Designing a nanobody against a homolog of the phage PhiH1 repressor

The target is a homolog of the phage PhiH1 repressor protein from Halobacterium salinarum: MVREHSAWLRALDERLLEHLHEAGESNPMLMAEHPRFEEVGISSGQIRERCLQLADAGLAGMTGKGWFDVTTWGQQYLDVKVDSRHQPRRVL

The starting nanobody, numbered sequentially along its chain: QVQLQESGGGLVQAGGSLRLSCAASGTTFRINIGGWYRQAPGKEREFVAAITRNGFIFYADSVKGRFTISRDNAKNTVYLQMNSLKPEDTAVYYCAVNARRPSTGTNYDYWGQGTQVTVSS

This is the structural model for those sequences.
Amino acid sequence: MVREHSAWLRALDERLLEHLHEAGESNPMLMAEHPRFEEVGISSGQIRERCLQLADAGLAGMTGKGWFDVTTWGQQYLDVKVDSRHQPRRVL
Amino acid sequence: QVQLQESGGGLVQAGGSLRLSCAASGTTFRINIGGWYRQAPGKEREFVAAITRNGFIFYADSVKGRFTISRDNAKNTVYLQMNSLKPEDTAVYYCAVNARRPSTGTNYDYWGQGTQVTVSS
């Protein structure tokens, strides 16, 4: 059964929000060099594209030219996602 | 420069339904994300539900399956349909939005005054 096109949050988006929450404000080039993203081969261009989408949605915010941080709303998403799962996520 | 007006609160028996509305007005703005928080007497404010401009939705566990958030971008309004209400849902419900100011490109959070929801057993 095909669901509607309302879901746009990607796994990368969660990883970006988690990183910004843990490390504080950052930019796509610094994030691309961080092990969290380097190990999966995500380019700084892809990171920038998703950060801009997250900022458009209000889950991240631009703090300066090309810099981003998580917003209160982005933090709220992370809080309910972890709480709603209750079990630690494991690599499968 | 964005003002939020909540409506639809009131007294309802347990098992009943209410629909809250949050109308945003002001100078030119775009709502990035909107949602609802609630605060019961003596408790901390807690998150209820949020919806982004592109329609991504998330809920607190305590309301998932009973509450439905939606938005009407033409009216700059966010709605919360609350079904199967419980006495534990009694609280002041606050609308909140993050809106972008086109003149600066900066985002700001705005809060409504709140609307009382009381669920009697």

All structures and outcomes here are computed predictions, untested by experiment.

The first mutant is Thr52Gly + Val97Glu. The binder's Thr52, in CDR2, packs against target Ala57, while Val97, in CDR3, grazes target Trp73. Carrying these changes, the binder is predicted to bind less well than the incumbent, the best design so far and for now the starting one. Gly52 scarcely reaches Ala57, and Glu97 remains marginal to Trp73. Neighbouring aromatic contacts reshuffle, and the binder's Asp109 loses its hydrogen bond to Trp73. Removing the threonine side chain may loosen the fit, although the added charge could also be responsible.

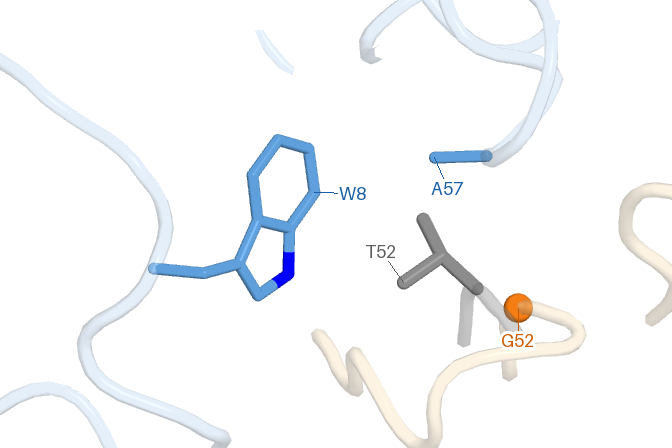
Thr52Gly near target Trp8 and Ala57, with the old side chain gray, the new one orange and target residues blue. Here and below, any dashes link polar atoms that lie close in one sampled model; the text goes by what most predictions agree on, which may be fewer bonds.

In Ile33Glu + Phe56Leu, CDR1's Ile33 starts against target Gly58 and Trp73, and CDR2's Phe56 against target Trp8, Leu9 and Tyr77. Predicted target engagement is greatly reduced relative to the incumbent. No reliable pose emerges, so there are no new contacts to read. A carboxylate is costly to bury against nonpolar groups, and leucine lacks phenylalanine's broad face, so either change could do the damage.

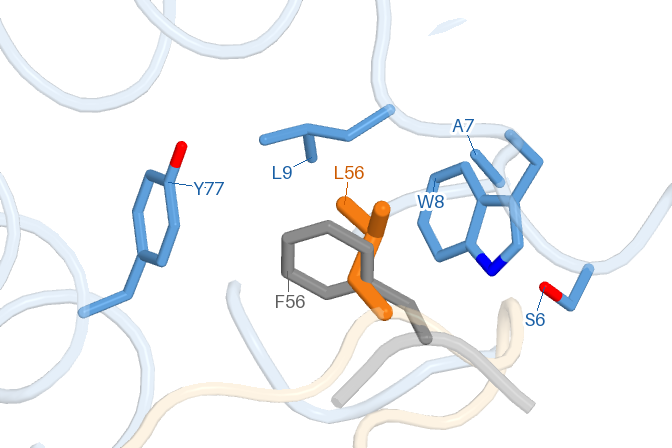
Phe56Leu laid onto the incumbent's pose, with target Trp8, Leu9 and Tyr77.

Asn32Pro changes a CDR1 residue that rests against target Asp56. The affinity prediction for this mutant goes up. Pro32 packs against target Ala57 instead. Its compact nonpolar ring probably suits alanine's methyl group, and by restricting the backbone it may also steady the loop. The mutant becomes the incumbent.

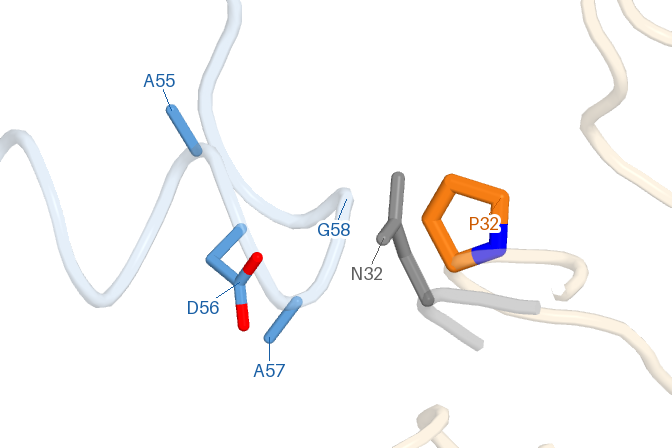
Asn32Pro beside target Ala55, Asp56, Ala57 and Gly58.

Pro32Leu + Ala99Val replaces that proline on target Ala57, together with a CDR3 alanine that has no lasting target contact. With this pair, predicted affinity falls steeply. Leu32 lies against target Gly58, Val99 still has no stable partner, and the pose shifts. The binder loses the packing of Asn54 on Trp8 and of Phe56 on Leu9, along with Asp109's hydrogen bond to Trp73. Position 32 may need proline's shape more than general hydrophobicity, though the valine could also disturb CDR3.

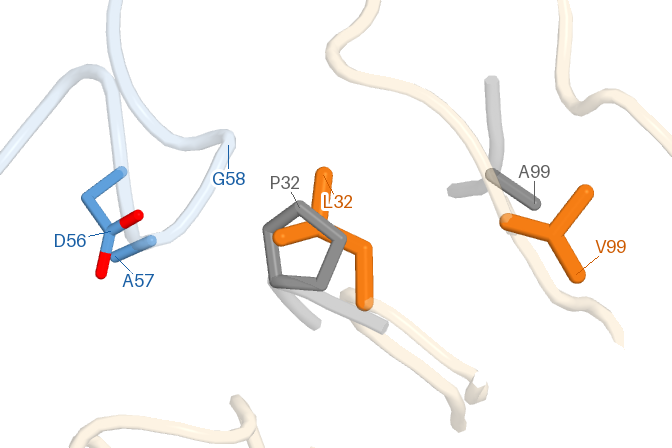
Pro32Leu + Ala99Val, with target Asp56, Ala57 and Gly58.

Tyr59Glu + Thr106Gly involves two peripheral residues. CDR2's Tyr59 brushes target Glu4 and Val80, and CDR3's Thr106 makes no consistent contact. Carrying both changes, the binder shows improved predicted binding over the incumbent. Glu59 only skims Val80, and Gly106 finds no steady partner either. The contacts do not explain the gain, and neither change can be credited alone. Both are carried forward.

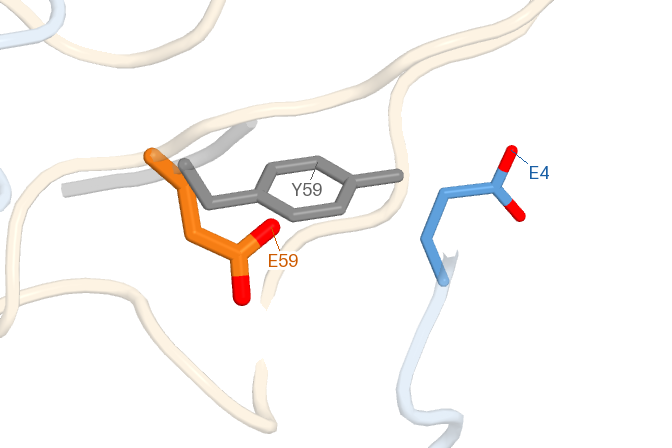
Tyr59Glu near target Glu4.

Thr52Val + Asn98Trp alters the threonine on target Ala57 and a CDR3 asparagine that lightly touches target Trp73. The computed effect on engagement is a large reduction, and the binder cannot be placed with confidence. Valine is about the size of threonine but lacks its hydroxyl, whereas tryptophan is much larger than asparagine. Crowding near the target's Trp73 is a plausible cause, but the pair leaves this unproven.

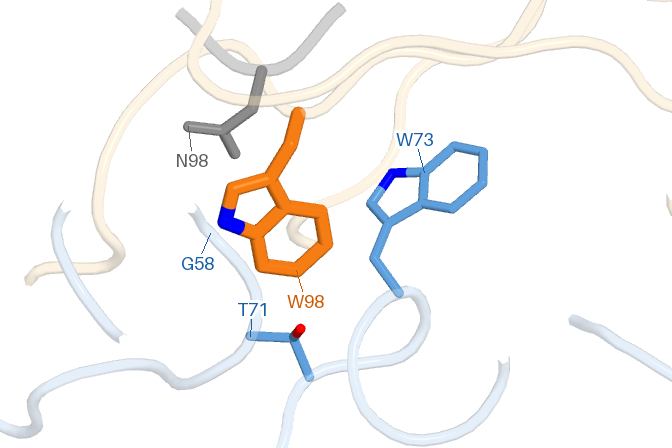
Asn98Trp with target Gly58, Thr71 and Trp73.

Phe56Leu + Phe58His changes both CDR2 phenylalanines. Phe56 covers target Trp8, Leu9 and Tyr77, while Phe58 meets target Leu59, Gln76 and Tyr77. The affinity prediction drops far below the incumbent's, leaving no trustworthy pose. Leucine gives up a ring, and histidine offers a smaller, more polar one. Together they probably cover this largely hydrophobic surface too poorly.

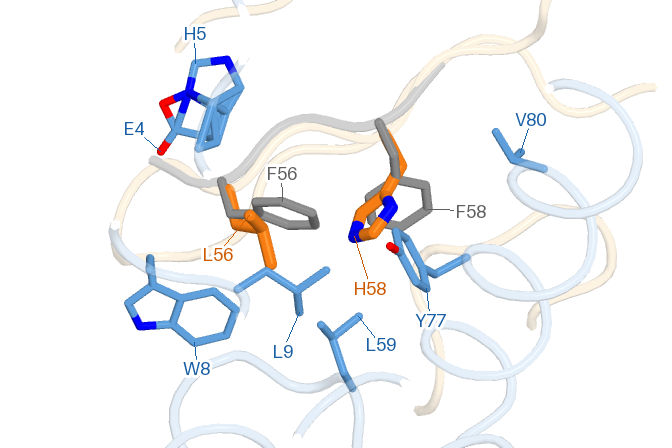
Phe56Leu + Phe58His overlaid on the incumbent's pose, with target Trp8, Leu9, Leu59, Tyr77 and Val80.

Phe56Val + Ala96Ile pairs the same Phe56 with Ala96, a CDR3 residue packed against target Trp73. With these changes, modelled affinity falls sharply. Val56 keeps target Trp8 but loses Leu9 and Tyr77, and Ile96 still packs on Trp73. Valine appears too short to span the patch that phenylalanine covers. The larger isoleucine may also fit badly, since remaining in contact does not guarantee a comfortable fit.

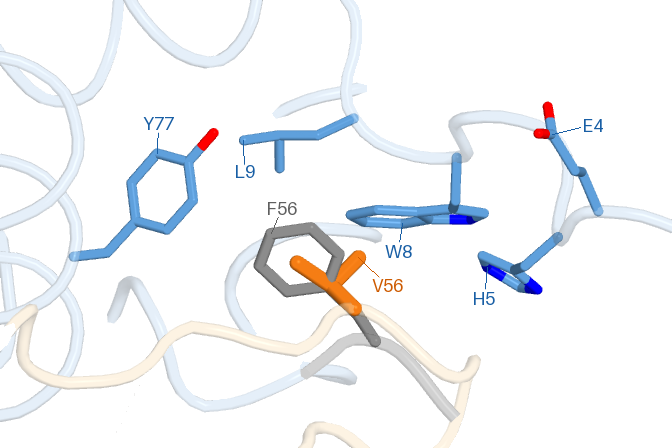
Phe56Val with target Trp8, Leu9 and Tyr77.

Gly35Glu + Phe56Asp replaces CDR1's Gly35, which is only just in touch with target Trp73, and again the ring on Trp8, Leu9 and Tyr77. Carrying them, the binder is predicted to be severely impaired relative to the incumbent. No convincing complex forms in the model. Both changes would bring a negative charge up to nonpolar side chains, where little could compensate for the water it must shed.

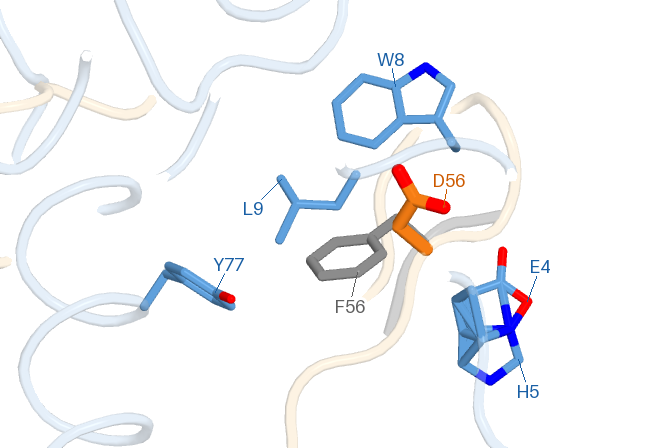
Phe56Asp placed on the incumbent's pose, with target Trp8, Leu9 and Tyr77.

In Arg53Tyr + Asn98Gln, CDR2's Arg53 begins in a salt bridge with target Asp56, and Asn98 at the fringe of target Trp73. Predicted engagement improves on the incumbent's. Tyr53 packs against both Asp56 and Ala57, and Gln98 forms a hydrogen bond to the backbone of target Gly58. An exposed salt bridge competes with water, so a ring lying over the helix may be worth as much or more. Glutamine's extra methylene probably lets its amide reach the backbone. Either change or both could supply the gain, and the pair enters the incumbent.

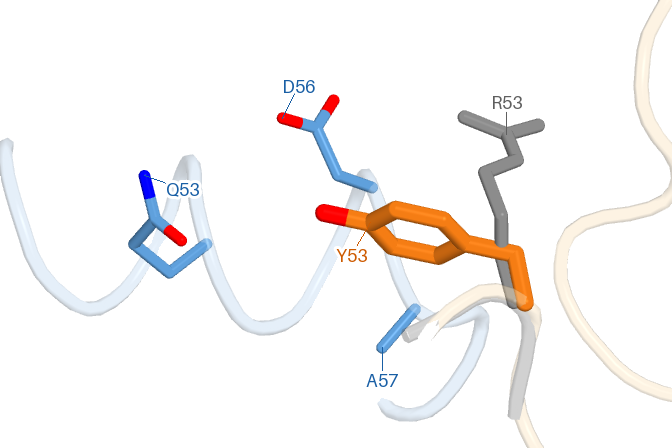
Arg53Tyr with target Gln53, Asp56 and Ala57.

Ile33Leu exchanges the binder residue lying against target Gly58 and Trp73 for its isomer. The affinity prediction is down by a wide margin. Leu33 keeps Trp73 but loses Gly58, and the binder's Tyr53 comes off Ala57. A salt bridge from Arg30 to target Asp56 and packing of Gln98 on Trp73 appear, without making up the loss. Because size and hydrophobicity hardly differ, shape is the likely explanation: isoleucine branches closer to the backbone, which seems to suit this space.

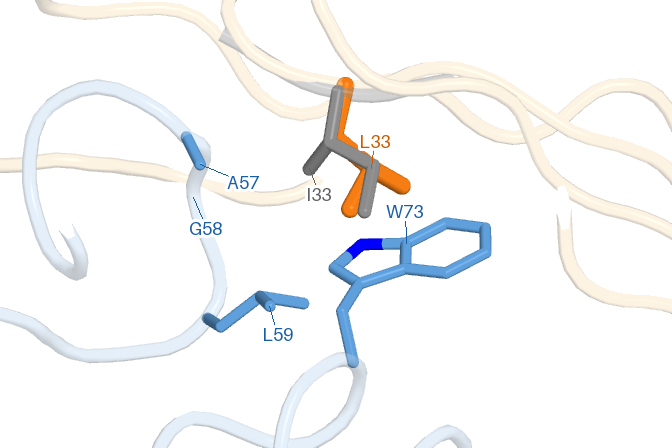
Ile33Leu with target Ala57, Gly58, Leu59 and Trp73.

Gly35Val + Asn54Tyr changes the glycine near target Trp73 and the CDR2 asparagine that packs on target Trp8. With the two together, predicted affinity falls a long way, and the binder's placement becomes uncertain. Each adds bulk next to a target tryptophan, so either could obstruct the fit.

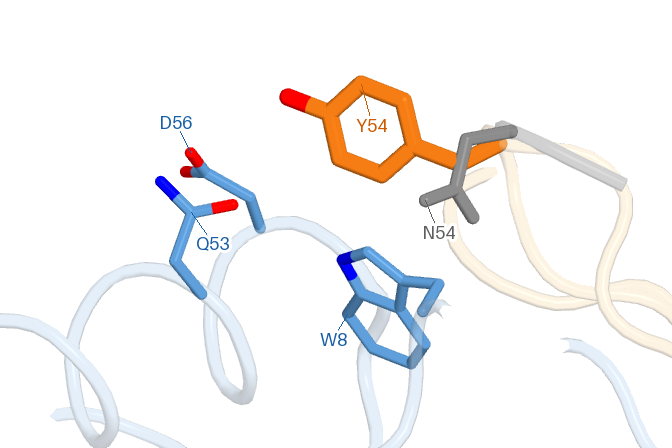
Asn54Tyr superimposed on the incumbent's pose, with target Trp8, Gln53 and Asp56.

Tyr53Leu + Phe58Asp removes the binder ring on target Asp56 and Ala57 and the one on target Leu59, Gln76 and Tyr77. Carrying this pair, the binder is much weaker than the incumbent in the prediction, with no dependable pose. Aspartate seems especially ill suited to a site bordered by leucine and tyrosine, but the loss of Tyr53 may contribute too.

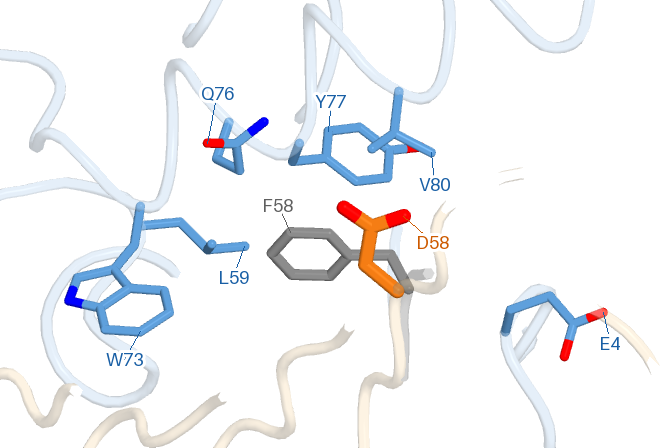
Phe58Asp laid onto the incumbent's pose, with target Leu59, Gln76 and Tyr77.

Gly35Leu changes only the glycine at the edge of target Trp73. Its computed effect is greatly reduced engagement, and the model settles on no credible pose. This time the loss belongs to position 35 alone, and it agrees with the mutants containing glutamate or valine there. Glycine probably leaves room for the target's indole ring, or for the binder's own packing around it. A residue that makes little contact can still be essential for the space it leaves.

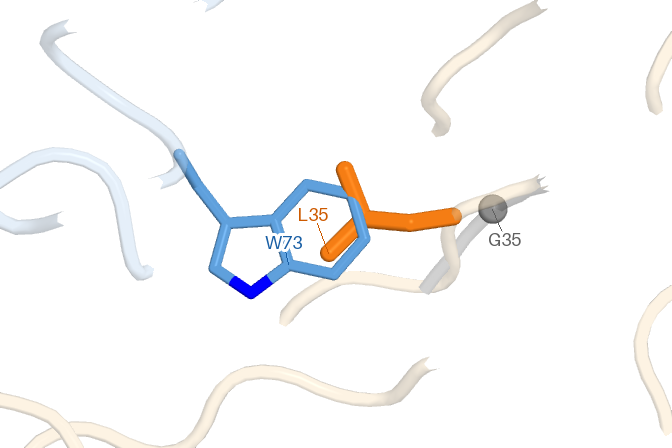
Gly35Leu overlaid on the incumbent's pose, beside target Trp73.

Glu59Trp replaces the binder glutamate that skims target Val80. The affinity prediction is essentially flat, and the incumbent stays. Trp59 makes the same glancing contact. That such different side chains perform alike suggests this position lies mostly outside the interface and has no particular need for a negative charge.

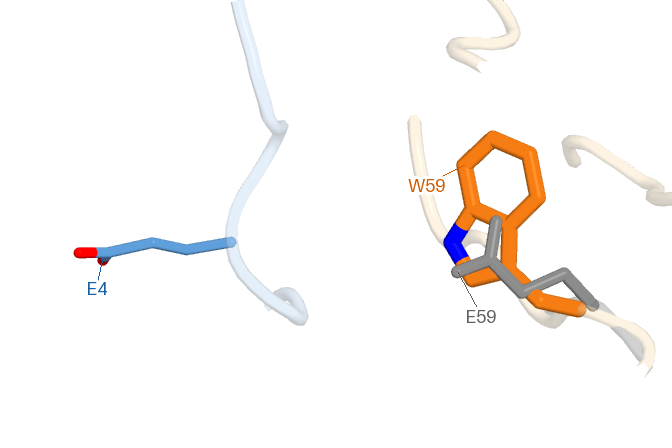
Glu59Trp near target Glu4.

Ile57Ser + Asp109Ser combines CDR2's Ile57, which has no persistent target contact, with CDR3's Asp109, which hydrogen bonds to target Trp73. With these changes, predicted affinity falls substantially. Ser57 likewise has no steady contact, and Ser109 only grazes Trp73. The binder's Tyr53 leaves Asp56 and Ala57, while Arg30 gains a salt bridge to Asp56 and Gln98 packs on Trp73. Serine is probably too short to replace aspartate as the acceptor for the indole NH, though losing Ile57 might also unsettle CDR2.

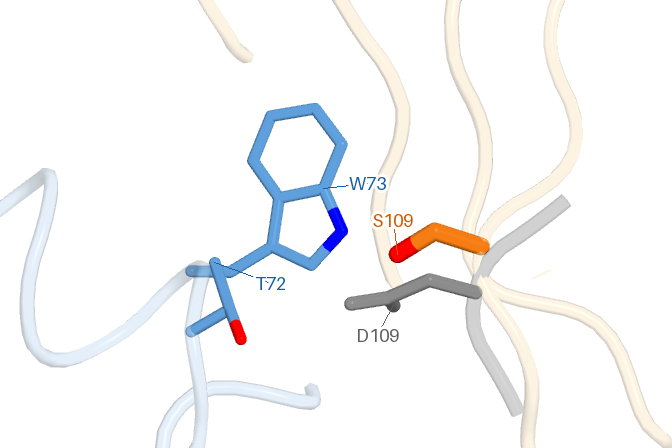
Asp109Ser with target Thr72 and Trp73.

The best design overall carries Asn32Pro + Arg53Tyr + Tyr59Glu + Asn98Gln + Thr106Gly. It has a confidently modelled interface and is predicted to bind far better than the starting nanobody.

Its sequence is: QVQLQESGGGLVQAGGSLRLSCAASGTTFRIPIGGWYRQAPGKEREFVAAITYNGFIFEADSVKGRFTISRDNAKNTVYLQMNSLKPEDTAVYYCAVQARRPSTGGNYDYWGQGTQVTVSS

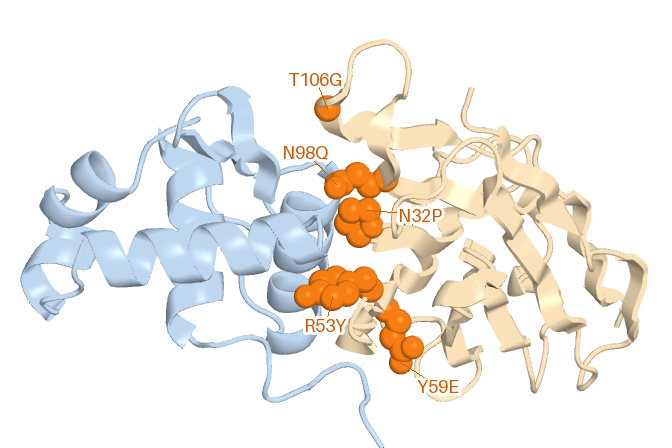
The final complex, with the target pale blue, the binder pale orange and side chains that differ from the start as orange spheres.

The predictions favor a binder that closely surrounds target Trp73, using Ile33, Tyr37, Ala50 and Ala96 for packing and Asp109 for a hydrogen bond. The clearest requirements are isoleucine's shape at 33 and the absence of a side chain at 35, each supported by a single change.

They also favor aromatic cover for the neighbouring surface: binder Phe56 on target Trp8, Leu9 and Tyr77, and Phe58 on Leu59, Gln76 and Tyr77. Every mutant replacing either ring fares much worse, although each carries a second change. Asn54 adds packing on Trp8, framework Phe47 meets Gln76 and Val80, and Tyr37 hydrogen bonds to Gln76. Around target Asp56, Ala57 and Gly58, the preferred arrangement has Pro32, Thr52 and Tyr53 packing on the helix and Gln98 reaching the backbone just beyond it, with position 59 tolerating quite different side chains out at the rim.

The predictions argue against putting charges on the hydrophobic patches, shrinking the phenylalanines, adding bulk close to Trp73, or giving up close packing for a salt bridge to target Asp56.